Shaping a nanobody against an antibiotic biosynthesis monooxygenase

The target was an antibiotic biosynthesis monooxygenase from a Chloroflexota bacterium. Its site was largely helical, mixing acidic, polar and basic side chains with a few nonpolar ones. Every structure here was predicted, and every effect on binding was judged from the computed interface rather than measured.

Target sequence: MKSSVAEGLYMAEHASIVRLTRFQPASGKRDELIRRLVDGAEGIRELEGCFGAQICTVRENPDVIVAISRWASQAAVDNFLRTTEAQRAEVAKLTATPPSVEHLISAT

Starting nanobody, numbered sequentially rather than by an antibody scheme: EVQLVESGGGQVETGGSLRLSCQASGSVSSIFAMAWFRQRPGKEREFVATIYRRRGSTTYGSSVKGRFTISRDNAKSTVYLQMNSLKPEDTAVYYCYAMGRTGSSWGQGTQVTVSS

Backbone model:
Amino acid sequence: MKSSVAEGLYMAEHASIVRLTRFQPASGKRDELIRRLVDGAEGIRELEGCFGAQICTVRENPDVIVAISRWASQAAVDNFLRTTEAQRAEVAKLTATPPSVEHLISAT
Amino acid sequence: EVQLVESGGGQVETGGSLRLSCQASGSVSSIFAMAWFRQRPGKEREFVATIYRRRGSTTYGSSVKGRFTISRDNAKSTVYLQMNSLKPEDTAVYYCYAMGRTGSSWGQGTQVTVSS
Repeated sequence: MKSSVAEGLYMAEHASIVRLTRFQPASGKRDELIRRLVDGAEGIRELEGCFGAQICTVRENPDVIVAISRWASQAAVDNFLRTTEAQRAEVAKLTATPPSVEHLISAT
Repeated sequence: EVQLVESGGGQVETGGSLRLSCQASGSVSSIFAMAWFRQRPGKEREFVATIYRRRGSTTYGSSVKGRFTISRDNAKSTVYLQMNSLKPEDTAVYYCYAMGRTGSSWGQGTQVTVSS
């Protein structure tokens, strides 16, 4: 199935949701954190309603890692949160501060 | 809609080995990753190992890396945890965990006790 079919799964009248999470690795944990986030993103892409997931570093603040994921609906986000709760809690143990989360809604 | 049954727990001496098994049933085709967690006495549940369905990639908690190996038998819908060089600190209830397309499931846990 090509990517245009996946976009046909989103709600026709409603905005896509982008979930943006910022992580600050605990001392000595940066490589492990990135590895776990990258592996996690691979699994997340299989979840119903996920259009993509990407793990990024921030050039202006190299200590920050950003996870970006795109979702068809709030229901898809809720299922992601429920399904991955244990893994996200484990990832949080690798961080110096609690991860910060924003849910971005399409302006259009 | 996925059920998980662990087995293989028990008592073993320091330096010994055990192999845990976790068999999945129900909507097993939806599972994209399976994992082991453990809860040591008085501690929060902690990550041990994960194996992903698609490429079979594995990850391990730092306290078990090099001593424990997670593996999978796709035909039996079963994952294993081979635990070698066991230490008293490995004493815990070990839980199987499955992440599926529409949700996750936990097993009931199996006790591992490592004596001095």

At the start, binder F32 in CDR1 lay against target G43, E46, L47 and T83. In CDR2, R53 and R55 formed salt bridges with target E46 and E42, respectively. CDR3 gathered around target T83, while framework residues F37 and W106 covered target A86. Each variant was made from the best design so far, called the parent sequence.

Predicted affinity for the target fell sharply following Y52→P in CDR2. The tyrosine had rested against target D39, whereas the variant could not be placed reliably on the target. Proline removes the aromatic ring and restricts the backbone, and either change may have unsettled the loop.

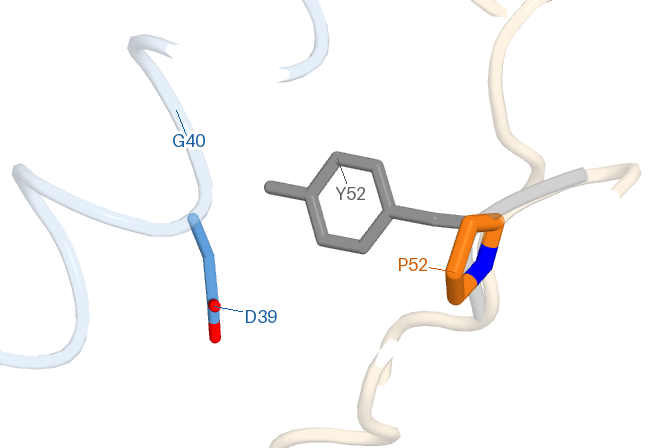
Y52→P laid onto the parent's pose near target D39 and G40, with the old side chain gray, the new one orange and target residues blue. Each close-up shows one of several predicted models, with close polar atoms joined by dashes; the discussion ignores those that don't recur across predictions.

When M99→N in CDR3 was modeled, the complex was greatly destabilized. Methionine had lain against target T83 and Q87, and with asparagine no dependable arrangement emerged. A short, polar amide probably could not replace the flexible, nonpolar chain between them.

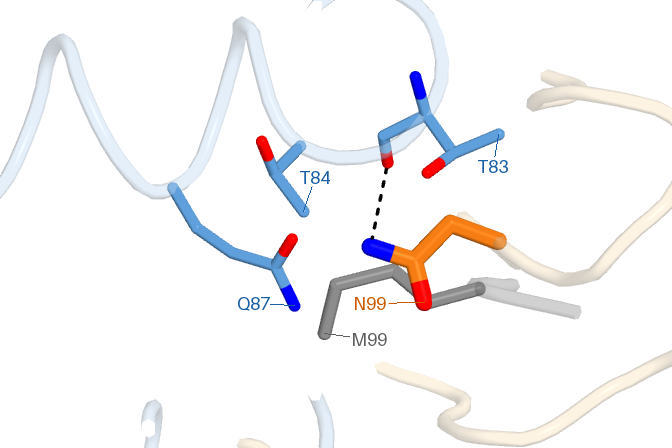
M99→N with target T83, T84 and Q87.

Y52→N on the binder sent predicted binding far below that of the parent sequence. With the ring beside target D39 gone, the binder's placement was again uncertain. Asparagine lacks proline's backbone restriction, so loss of the large ring was the simpler explanation for both results.

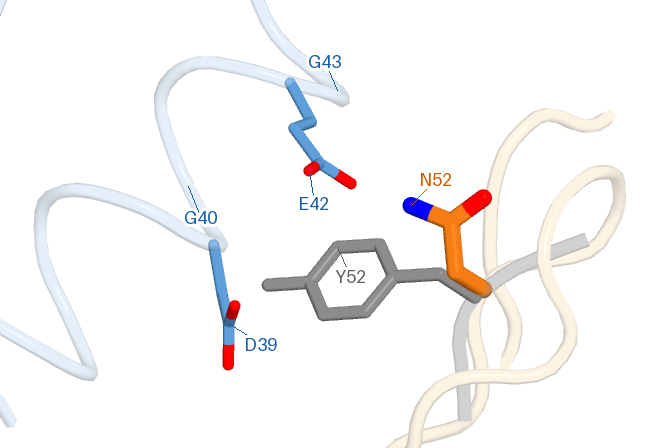
Y52→N with target D39, G40, E42 and G43.

Computed affinity dropped steeply following T59→D in CDR2 together with Y97→V in CDR3. Binder T59 had grazed target R35 and D39, while Y97 had hydrogen-bonded to the backbone of target T83 and leaned on A86. The variant had no trustworthy pose. Repulsion from target D39 or loss of the tyrosine's reach could have been responsible.

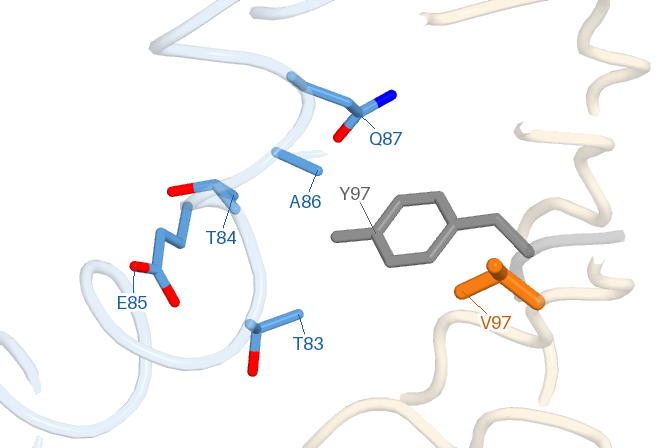
Y97→V with target residues T83 through Q87.

When T102→S in CDR3 was modeled, the stability of the complex was essentially unaffected. Both side chains only brushed target E48 and N79, suggesting that the threonine methyl group mattered little. Other contacts shifted, with binder S57 gaining a hydrogen bond to target D39 and binder R101 losing one to target N79. The parent sequence was retained.

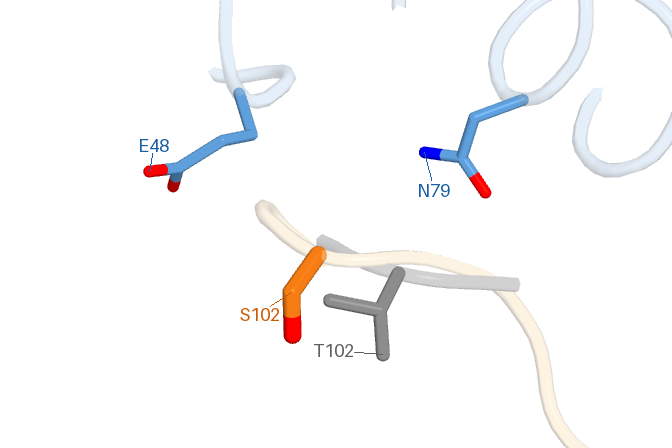
T102→S with target E48 and N79.

R101→Q in CDR3 raised predicted binding over the parent sequence. Arginine had offered only a backbone hydrogen bond to target N79. Glutamine kept it, bonded to the backbone of target E46 and E48, and settled against L47. A shorter, neutral amide apparently suited this stretch of backbone better than a positive charge, despite the nearby glutamates. Binder T59 and G100 also gained hydrogen bonds to target D39 and T83, respectively. The substitution was carried forward.

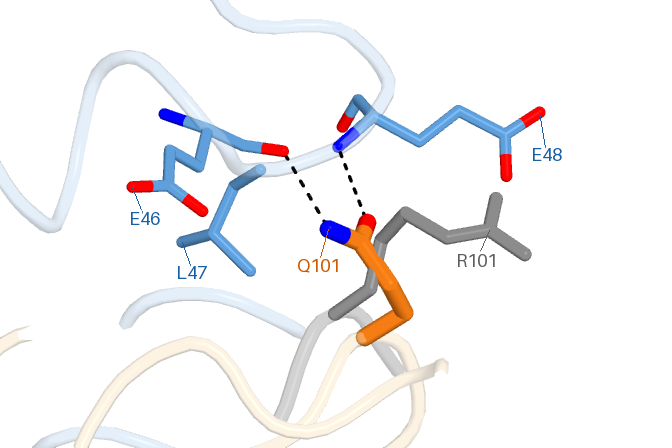
R101→Q with target E46, L47 and E48.

Predicted affinity increased following G103→S in CDR3, and this variant became the parent sequence. Position 103 made the same backbone hydrogen bond to target T83 as before. Its neighbor T102, however, now pressed against target N79 and made a backbone hydrogen bond to target R82, while binder Q101 gave up its bond to N79. Serine is less flexible than glycine and may have favored a loop shape that fitted this helix.

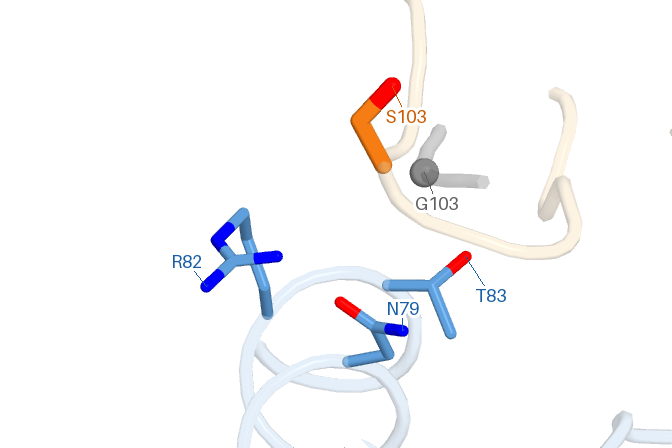
G103→S with target N79, R82 and T83.

When R55→G in CDR2 and S103→G in CDR3 were modeled together, the complex was destabilized. Binder R55 had by now only skimmed target E42 and E46, and glycine there made no lasting contact. Position 103 kept its bond to target T83, but binder T102 no longer rested on target N79. Undoing the previous gain could explain the decline, although a cost from R55→G could not be excluded.

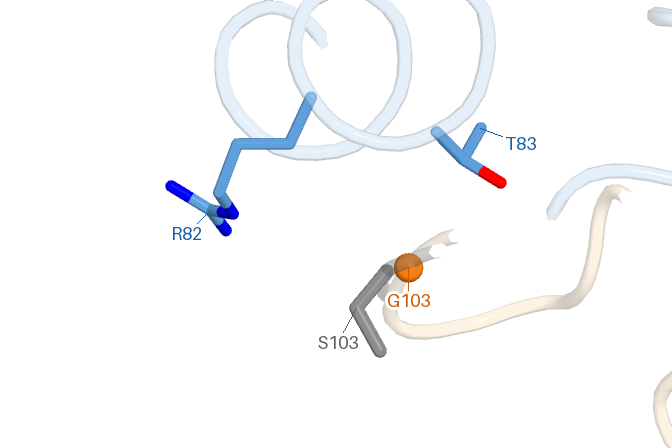
S103→G with target R82 and T83.

F32→K in CDR1 with R54→K in CDR2 brought predicted binding far down, leaving no reliable placement. Binder F32 had spanned target G43, E46, L47 and T83, while R54 had lain against target E46 and bonded to it through the backbone. Putting a charge in place of a well-packed ring seemed the likelier cause, but neither substitution was tested alone.

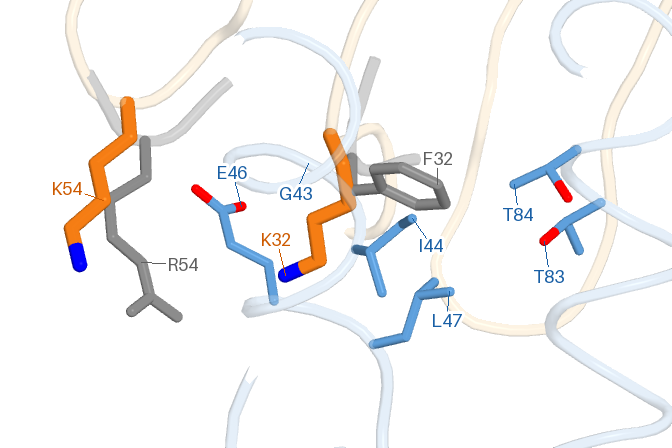
F32→K and R54→K with target G43, E46, L47, T83 and their neighbors.

Computed affinity rose following R54→Q in CDR2 together with Y97→L in CDR3, and both entered the parent sequence. Glutamine preserved the packing and backbone hydrogen bond with target E46. Leucine lost the tyrosine's bond to target T83 and only just reached A86. Binder F37 gained contact with target Q87, while binder M99 lost contact with target T84. These contacts did not readily explain the gain, and neither substitution could be credited alone, but the tyrosine's hydrogen bond was evidently dispensable here.

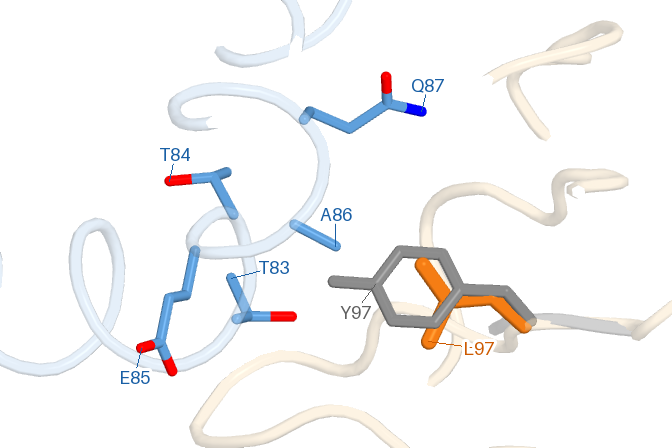
Y97→L with target residues T83 through Q87.

When T50→Y in CDR2 was modeled, the complex was strongly destabilized. Threonine had hydrogen-bonded to target Q87. Tyrosine merely lay against that residue, and binder F47 lost its own contact with it. The bulky ring probably crowded a spot suited to a small hydrogen-bonding side chain.

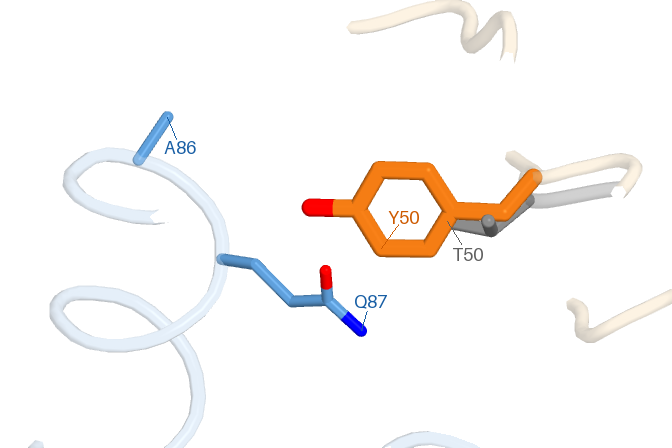
T50→Y with target A86 and Q87.

Q54→A in CDR2 left predicted binding level with the parent sequence, which kept its glutamine. Alanine retained both the packing and the backbone hydrogen bond with target E46. A contact that relies on the main chain can often survive trimming of the side chain.

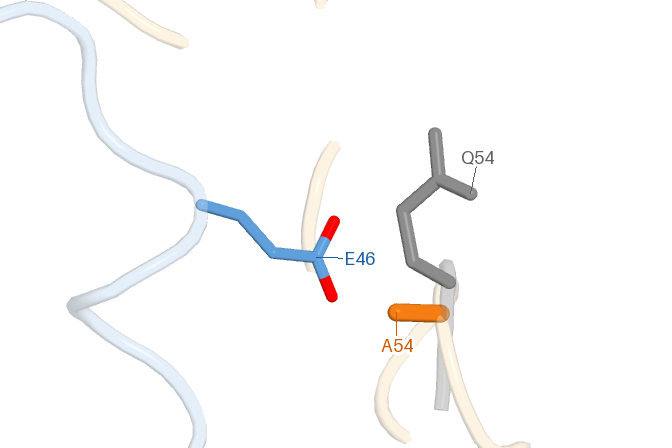
Q54→A with target E46.

Predicted affinity was maintained following Y52→F in CDR2. In the current parent sequence the tyrosine sat against target G43, and phenylalanine did likewise. Glycine leaves a flat patch on a helix where a ring can lie, and the tyrosine hydroxyl appeared to add little. The substitution was not adopted.

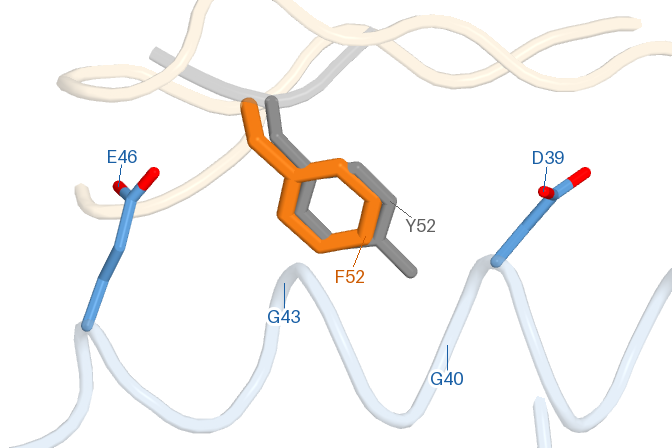
Y52→F with target D39, G40, G43 and E46.

When R53→A in CDR2 was modeled, the complex was about as stable as before, and arginine was retained. Its original salt bridge with target E46 had already faded to a glancing contact, which alanine matched. Binder F32 lost its contact with target E46 at no evident cost. The charge at binder position 53 thus seemed unimportant in this background.

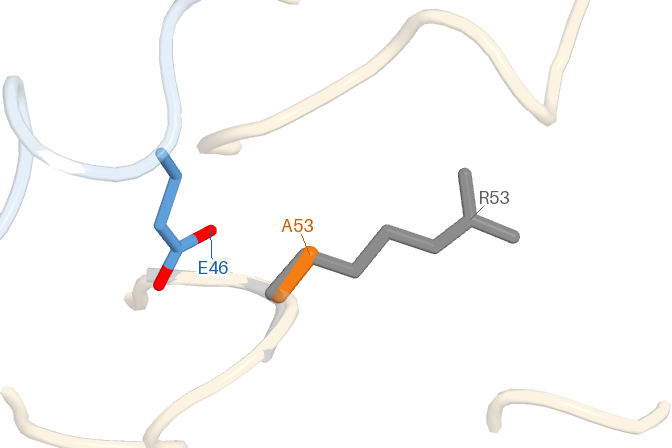
R53→A with target E46.

G100→S with Q101→R, both in CDR3, put predicted binding far below that of the parent sequence. Binder G100 had made a backbone hydrogen bond to target T83, and Q101 had engaged target E46, L47 and E48. The variant found no convincing pose. Restoring arginine reversed an earlier gain, but designs carrying it had docked before, so the added side chain at binder position 100 may also have interfered.

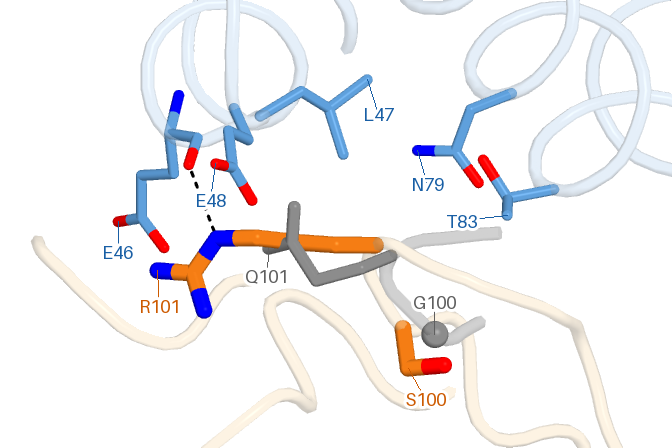
G100→S and Q101→R with target E46, L47, E48, N79 and T83.

Computed affinity decreased greatly following Y52→H in CDR2. Tyrosine had covered target G43, whereas the histidine variant could not be positioned with confidence. Since phenylalanine was tolerated and proline, asparagine and histidine were not, this position appeared to need a large, mostly nonpolar ring.

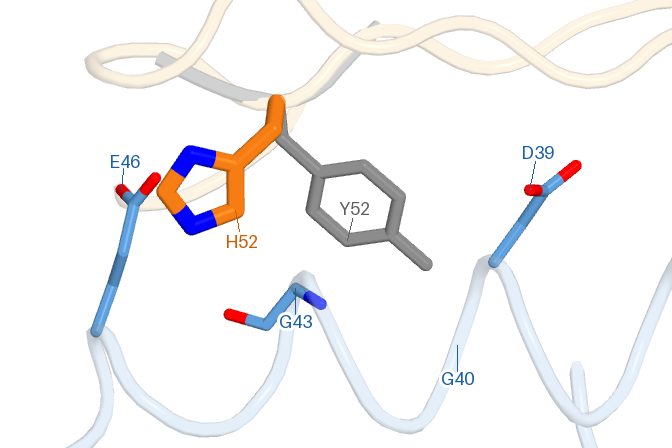
Y52→H laid onto the parent's pose near target D39, G40, G43 and E46.

The best design overall carried R54→Q, Y97→L, R101→Q and G103→S. Its predicted binding was far better than that of the starting nanobody, and its interface was modeled with confidence.

Final sequence: EVQLVESGGGQVETGGSLRLSCQASGSVSSIFAMAWFRQRPGKEREFVATIYRQRGSTTYGSSVKGRFTISRDNAKSTVYLQMNSLKPEDTAVYYCLAMGQTSSSWGQGTQVTVSS

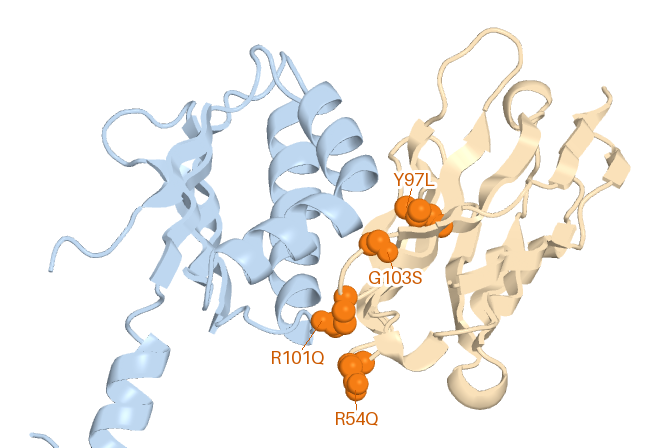
The whole final complex, with the target pale blue, the binder pale orange and side chains that differ from the start as orange spheres.

For this target, the predictions favored close packing and backbone hydrogen bonds, with little need for positive charge at binder positions 53 and 54, where alanine was tolerated. In CDR3 they favored glutamine at 101 to engage target E46 through E48, serine over glycine at 103, and methionine over asparagine at 99 against target Q87. In CDR2 they favored a small hydrogen-bonding threonine at 50, also facing target Q87, and tyrosine or phenylalanine at 52 over target G43. Binder F32, L97 and G100 looked worth keeping, though that evidence came only from paired substitutions.

The changes to avoid on the binder were a bulky ring at 50, proline or a smaller polar residue at 52, and a short amide at 99. Less certainly, the predictions also argued against lysine at 32 and an added side chain at 100.